# Side-chain swaps in a minibinder against a bacterial thioesterase domain-containing protein

The target is a thioesterase domain-containing protein from bacteria.

Target sequence: MPKDILKSIFDKVNTDDTFSRRIGVKLIELLPGFARATLPITDETINIYQMAHGGAIFSVADQACEAAGNSYGEPAVALQQNIHFLAAGKSGDFLEATARVTHRSNRIGLIKFEVKNREGLLMAIGQQVIYFRKGENDKGSMKASSLKLLG

Starting binder sequence: GKVIPKSDEEWDDAVFNAVRDGIPISQAIDPSKMSQEDLQDFLHALILVHSEEFNGNLPKGGEIFEEAKEFAKSLTVDELKEQIRAIQAQ

Folding the sequences together gives this model.
């Protein structure tokens, strides 16, 4: 994978994923088949019990998966995702998601992800099934109107 | 209606449009004219998306991924179409 395409994907995710940007999700590392994203938990991302919102935990994982799935330069979309919440978070926590494409066939991939806090506590785990575009005219392209990633 | 894809681009678009529109990918594509390789890929995806064992068993996700791929590769064109249409009928 040329470094120019990874840089382009990295910048596009951080610029154009406006929901994630609004709540503070940032993509901080992108390699072929691997991504890392972060999210500081604040009083704006807690639930009614003052714990880190499940949607916020999901969102940092989802951006990492989005970036990892698209990292090969082939536009990708999630077909299925699941998540297991393993530990509560709180305001002031700093979450880090890692996502890795662990299995890949011609059109289908499997991504596994983890979300941990600063101390290394496992907050969530899960997986996505993704579909990779095969059309030669679309390779190396990321079109906002052509991509819909599961949140 | 289901798309009968005539190229990689038409298959890609059918999947992406189904995801965009909230339509199950099982309902996006008519398999009647797909190549054996494309049928294998489509069935692989459908098995994973519809598998309760896959969704409830994170430790075995990779094993199930590979087993579904090998199962789809073991089938004839007619068997692939039969399996896909059975899923579409659910």
């Amino acid at each position: 994978m040329p470094k120019d395409i990874l840089k382009s994907i990295f910048d596009k995710v951080n610029t154009d994923d406006t929901f994630s940007r609004r709540i503070g999700v940032k993509l901080i590392e992108l390699l072929p088949g691997f991504a890392r994203a972060t999210l500081p938990i604040t009083d704006e991302t807690i639930n009614i019990y003052q714990m880190a919102h499940g949607g916020a935990i999901f969102s940092v994982a989802d951006q990492a998966c989005e970036a990892a799935g698209n990292s090969y330069g082939e536009p990708a979309v999630a077909l299925q995702q699941n998540i297991h919440f393993l530990a509560a978070g709180k305001s002031g926590d700093f979450l880090e998601a890692t996502a890795r494409v662990t299995h890949r066939s011609n059109r289908i991939g499997l991504i596994k992800f983890e979300v941990k806090n600063r101390e290394g506590l496992l907050m969530a785990i899960g997986q996505q099934v993704i579909y990779f575009r095969k059309g030669e005219n679309d390779k190396g392209s990321m079109k906002a109107s052509s991509l819909k990633l599961l949140g | 209606g289901k798309v009968i894809p005539k190229s990689d681009e038409e298959w890609d678009d059918a999947v992406f449009n189904a995801v965009r529109d909230g339509i199950p990918i099982s309902q996006a594509i008519d398999p009647s004219k797909m190549s054996q390789e494309d049928l294998q890929d489509f069935l692989h995806a459908l098995i994973l998306v519809h598998s309760e064992e896959f969704n409830g068993n994170l430790p075995k996700g990779g094993e199930i991924f590979e087993e579904a791929k090998e199962f789809a590769k073991s089938l004839t064109v007619d068997e692939l179409k039969e399996q896909i249409r059975a899923i579409q009928a659910q």

All structures and outcomes below reflect how a predictive model sees the interface, and none was measured in a laboratory.

## Asp8Glu

Asp8, in the binder's first helix, forms a salt bridge with target Arg107 and rests against Lys134. With glutamate here, predicted affinity falls sharply, and the starting design remains the incumbent. The variant cannot be placed on the target with confidence. Since the charge is unchanged, the extra methylene may misplace the carboxylate, though no reliable contacts are available to check this.

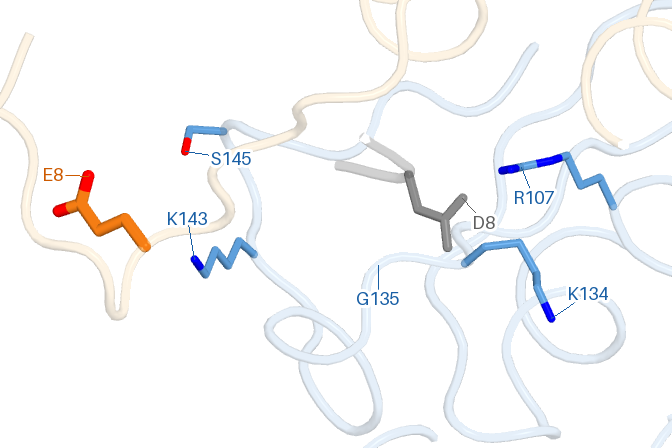
Asp8Glu laid onto the earlier pose near target Arg107 and Lys134, with the old side chain gray, the new one orange and target residues blue. The close-ups each come from a single predicted structure, whose polar contacts are dashed; the text goes by what most predictions agree on, which may be fewer bonds.

## Gly61His

Binder Gly61, in the fourth helix, only grazes target Leu110 and Gln127. The histidine variant is inferior by the score and is dropped. His61 packs against Gln127, but binder Phe54 loses its backbone hydrogen bond to that residue. The ring probably crowds a tight space.

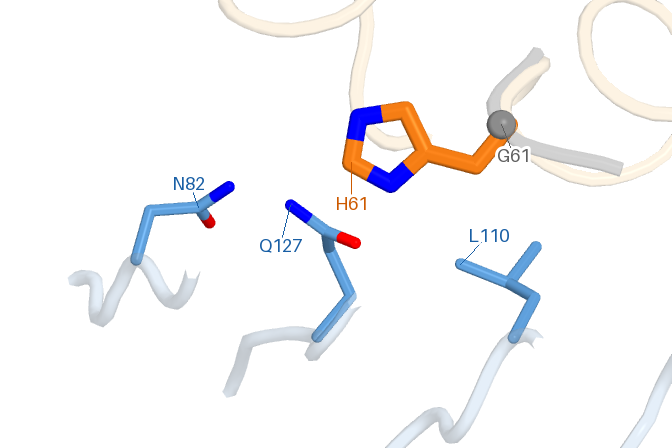
Gly61His with target Asn82, Leu110 and Gln127.

## Gly61Ser

The same glycine, with its faint contacts to target Leu110 and Gln127, becomes serine. Predicted affinity rises, and this variant becomes the incumbent. Ser61 hydrogen-bonds to target Lys112 and Gln127, while binder Leu48 and Phe54 lose packing on Val129 and Gln127, respectively. A small hydroxyl side chain seems able to reach both polar partners without the bulk of a ring.

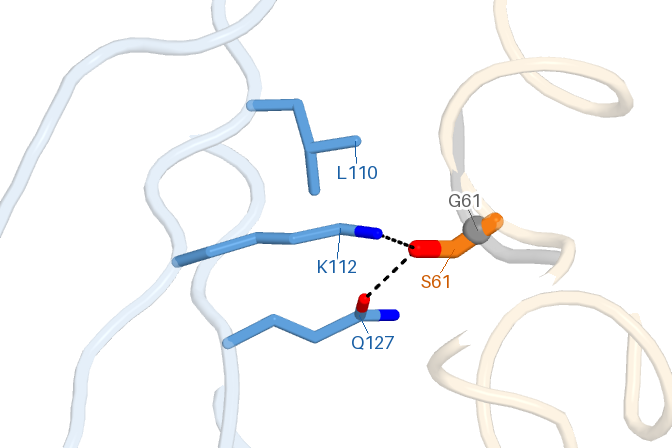
Gly61Ser with target Leu110, Lys112 and Gln127.

## Glu9Gln

Glu9, in the binder's first helix, lies against target Gly135 and hydrogen-bonds to the backbone of Glu136. Swapping it for glutamine lowers predicted affinity, so the incumbent stands. Gln9 merely skims this stretch of the target, and binder Val49 loses contact with target Leu79. The neutral amide may hold the backbone less well than a carboxylate does.

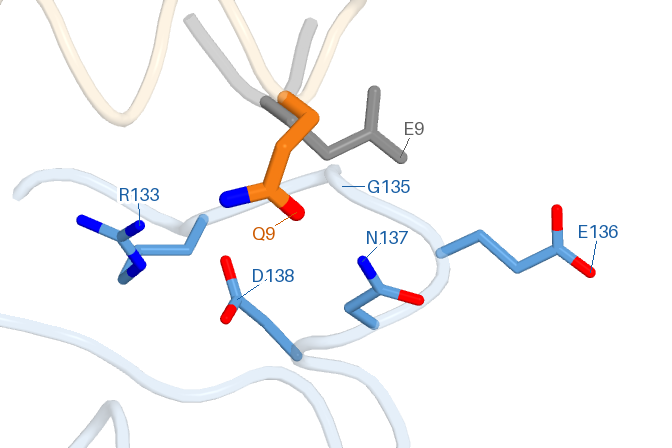
Glu9Gln with target Arg133, Gly135, Glu136, Asn137 and Asp138.

## Asp41Val

Binder Asp41, in the second helix, hydrogen-bonds to target Asn106 and both packs and forms a salt bridge with Arg107. Valine leaves the score about level and is not adopted. Val41 packs on Asn106, Arg107 and Ile108, while binder Leu48 and Phe54 regain their packing on target Val129 and Gln127. Nonpolar contact plausibly makes up for the lost polar bonds.

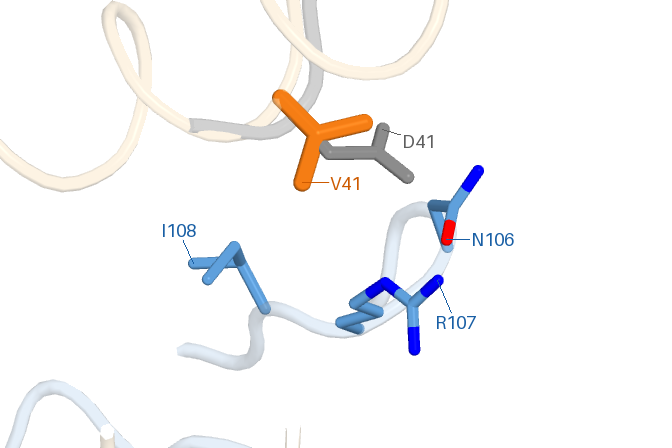
Asp41Val with target Asn106, Arg107 and Ile108.

## Ser61Ala

Binder Ser61 hydrogen-bonds to target Lys112 and Gln127, and alanine removes its hydroxyl. The variant is far inferior by the score, so serine stays. No dependable binding arrangement emerges. The lost bonds may be only part of the cause, because glycine also lacks them yet supports a complex. A methyl group may take up scarce room without satisfying the polar neighbours.

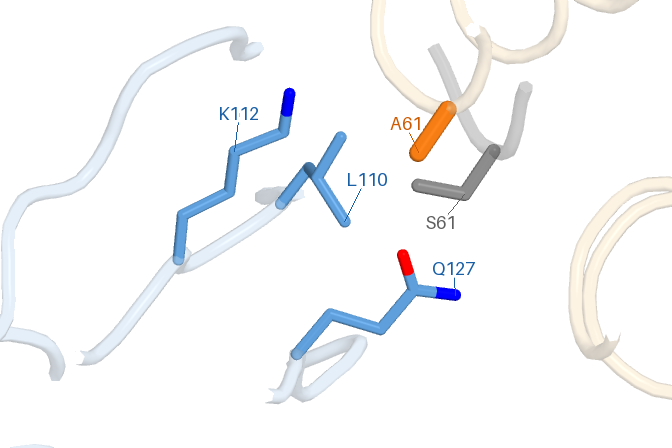
Ser61Ala with target Leu110, Lys112 and Gln127.

## Phe16Pro

From the binder's first helix, Phe16 covers a broad patch of the target: Pro75, Ala76, Val77, Tyr131, Arg133, Ser146 and Leu149. Proline brings a steep fall in predicted affinity and is rejected. Pro16 makes no lasting contact, and the binder shifts. Its Trp11 leaves target Arg107 for Val77 and Arg133, and its Asp8 loses Arg107 and Lys134. The swap removes a large aromatic anchor and probably also distorts the helix.

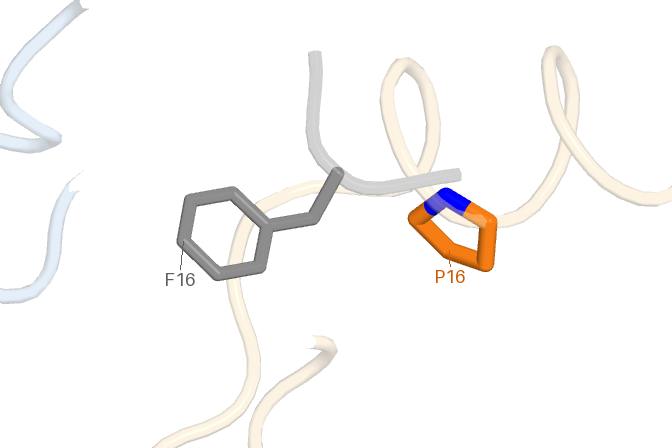
Phe16Pro with the old binder laid onto the new pose and no target residue near enough to draw.

## Leu48Lys

Leu48, in the binder's second helix, makes only glancing contact with target Gln80 and Ile108. Predicted affinity drops steeply with lysine, leaving the incumbent in place. The position of the binder becomes uncertain. A possible reason is that the charge is forced toward nonpolar target residues such as Ile108 and Val129, or unsettles the binder's own core.

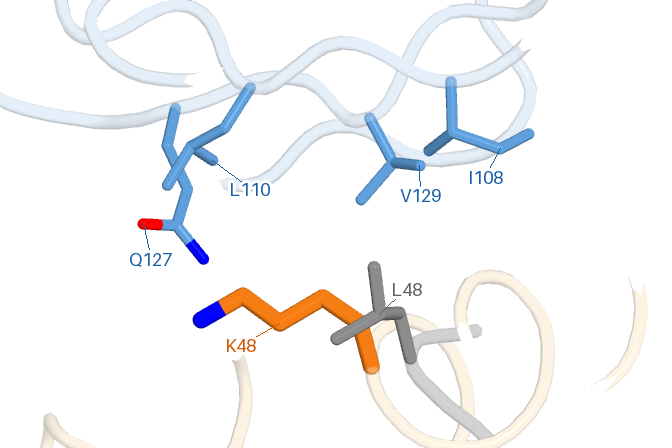
Leu48Lys laid onto the earlier pose near target Ile108, Leu110, Gln127 and Val129.

## Val19Tyr

Binder Val19, in the first helix, packs against target Val77. By the score, the tyrosine variant is far inferior, and valine is retained. Tyr19 finds no stable partner, and binder Val49 loses target Leu79. New contacts from binder Trp11 to target Tyr131, and from binder Lys69 to target Arg104 and Ser105, do not compensate. The ring is probably too large to sit where valine does.

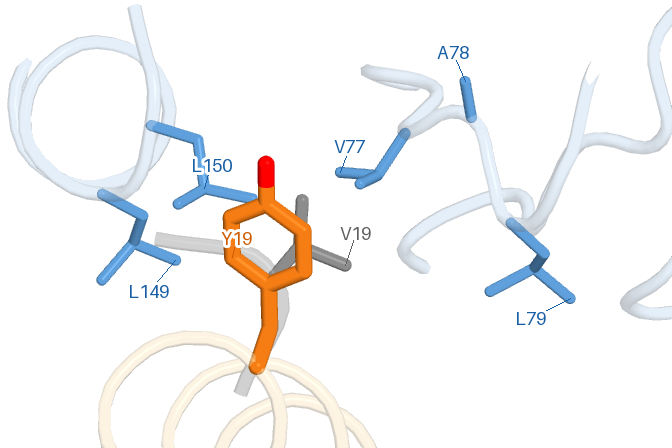
Val19Tyr with target Val77, Ala78, Leu79, Leu149 and Leu150.

## Trp11Phe

Trp11, in the binder's first helix, packs on target Arg107 and Tyr131. Phenylalanine produces a large rise in predicted affinity, and the incumbent now carries Trp11Phe + Gly61Ser. Phe11 keeps both partners. Binder Glu37 gains a salt bridge with target Lys134, and binder His44 and Phe54 gain packing on Ile108 and Gln127, respectively. The Asp8 salt bridge to target Arg107 and the Phe16 contact with target Leu149 disappear. The smaller ring may let neighbouring helices settle more closely while preserving aromatic packing.

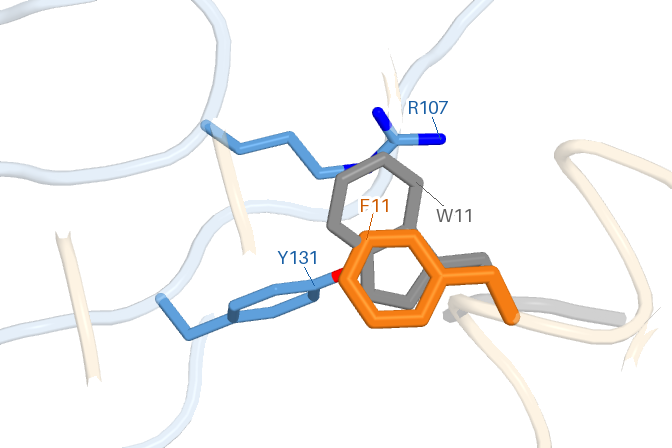
Trp11Phe with target Arg107 and Tyr131.

## Glu52Pro

Glu52, in the binder's third helix, has no persistent contact with the target. With proline the score is essentially unchanged, and the incumbent is kept. Pro52 likewise stays clear of the target, although binder Asn55 loses a hydrogen bond to target Asn82. This side chain appears to contribute little to the interface.

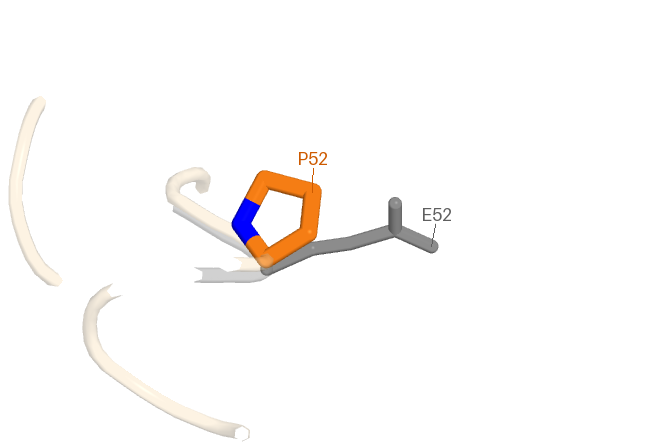
Glu52Pro, with no target residue close enough to draw.

## Lys69Asp

Binder Lys69, in the fourth helix, leans on target Ser105. The aspartate variant is superior by the score and takes over as the incumbent, keeping both earlier swaps. Asp69 hardly reaches Ser105, but binder His44 now hydrogen-bonds to it and binder Phe65 packs against it. Binder Asp41 also gains packing on target Asn106. A shorter side chain may leave room for this loop, and a negative charge may suit a segment that includes target Arg104 and Arg107.

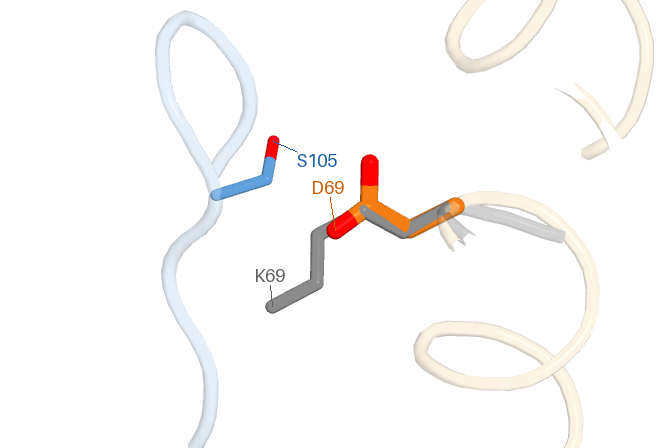
Lys69Asp with target Ser105.

## Asp8Ser

In the present incumbent, binder Asp8 only brushes target Arg107. Serine makes no appreciable difference to predicted affinity, so aspartate remains. Ser8 is similarly peripheral, and binder Asn55 gains a backbone hydrogen bond with target Asn82. With the salt bridge already gone, the charge seems dispensable. The position may accept short side chains better than longer ones, although glutamate was tried in a different background.

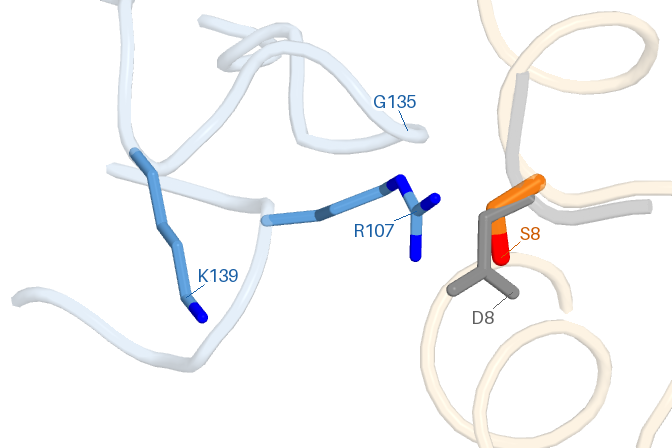
Asp8Ser with target Arg107, Gly135 and Lys139.

## Glu52Pro with Asp69 present

Binder Glu52, still without a regular partner on the target, is swapped for proline again. The variant scores on a par with the incumbent and is not carried forward. Pro52 forms no lasting contact and the other contacts hold, consistent with a position outside the interface.

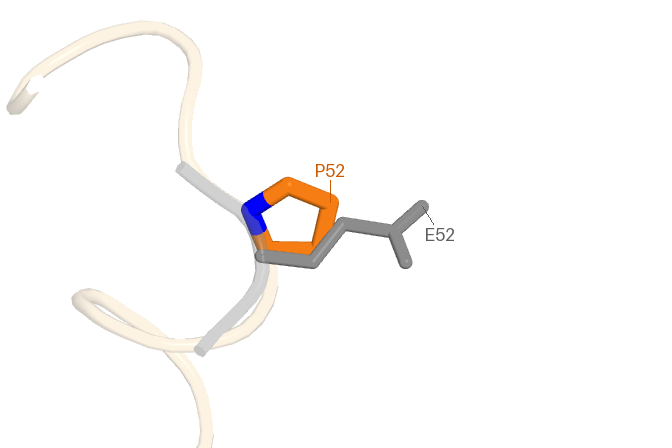
Glu52Pro, with no target residue within drawing range.

## Asp41Arg

Binder Asp41 packs on target Asn106 and Arg107, with a hydrogen bond to the former and a salt bridge to the latter. Predicted affinity falls heavily with arginine, and the swap is discarded. Arg41 still touches both residues but puts a positive charge beside Arg107. Binder Phe11 and Asp38 lose their hold on Arg107, and binder Glu37 loses its hydrogen bond to Asn106. Because neutral valine was tolerated earlier, repulsion and added bulk are likelier causes than loss of the Asp41 salt bridge alone.

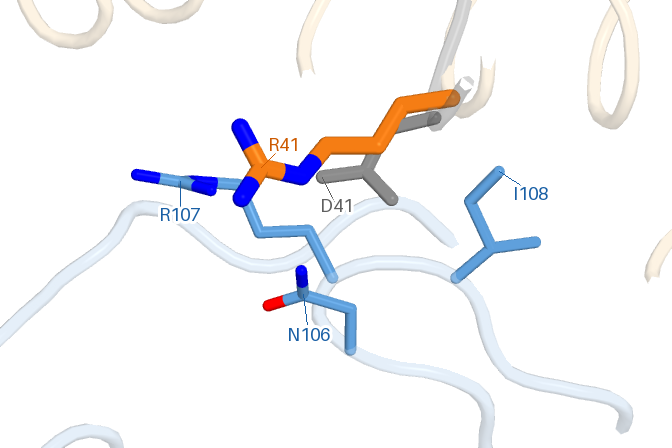
Asp41Arg with target Asn106, Arg107 and Ile108.

## The best design

The best design carries Trp11Phe + Gly61Ser + Lys69Asp. It is far superior to the start by the score, and its interface is predicted with confidence.

Final binder sequence: GKVIPKSDEEFDDAVFNAVRDGIPISQAIDPSKMSQEDLQDFLHALILVHSEEFNGNLPKSGEIFEEADEFAKSLTVDELKEQIRAIQAQ

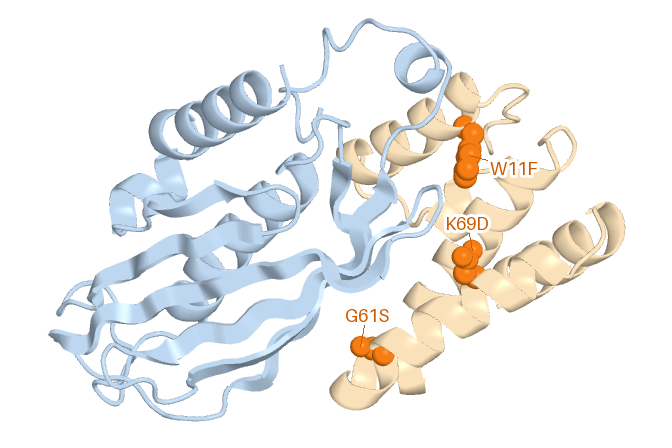
The whole final complex, with the target pale blue, the binder pale orange and the side chains that differ from the start as orange spheres.

## What the target wants from a binder

The predictions favor well-fitted nonpolar side chains against the target's strands. Binder Phe16 covers the patch around target Val77 and Tyr131, position 11 does better with phenylalanine than tryptophan, and position 19 suits a compact valine. Binder Phe54, Leu58 and Phe65 pack across the region around target Leu110 and Gln127, although they were not varied.

Acidic binder residues complement the target's basic loops: Asp12, Asp38 and Asp41 pair with Arg107, and Asp13 with Arg133. Position 41 also accepts valine, and position 69 prefers aspartate to lysine. At position 61, serine is favored, with a hydroxyl that reaches target Lys112 and Gln127. Glutamate is preferred to glutamine at position 9, while position 52 tolerates proline.

The predictions argue against positive charge at binder positions 41 and 48, bulky rings at 19 and 61, alanine at 61 and proline at 16. Glutamate at position 8 is also disfavored, at least in the starting design.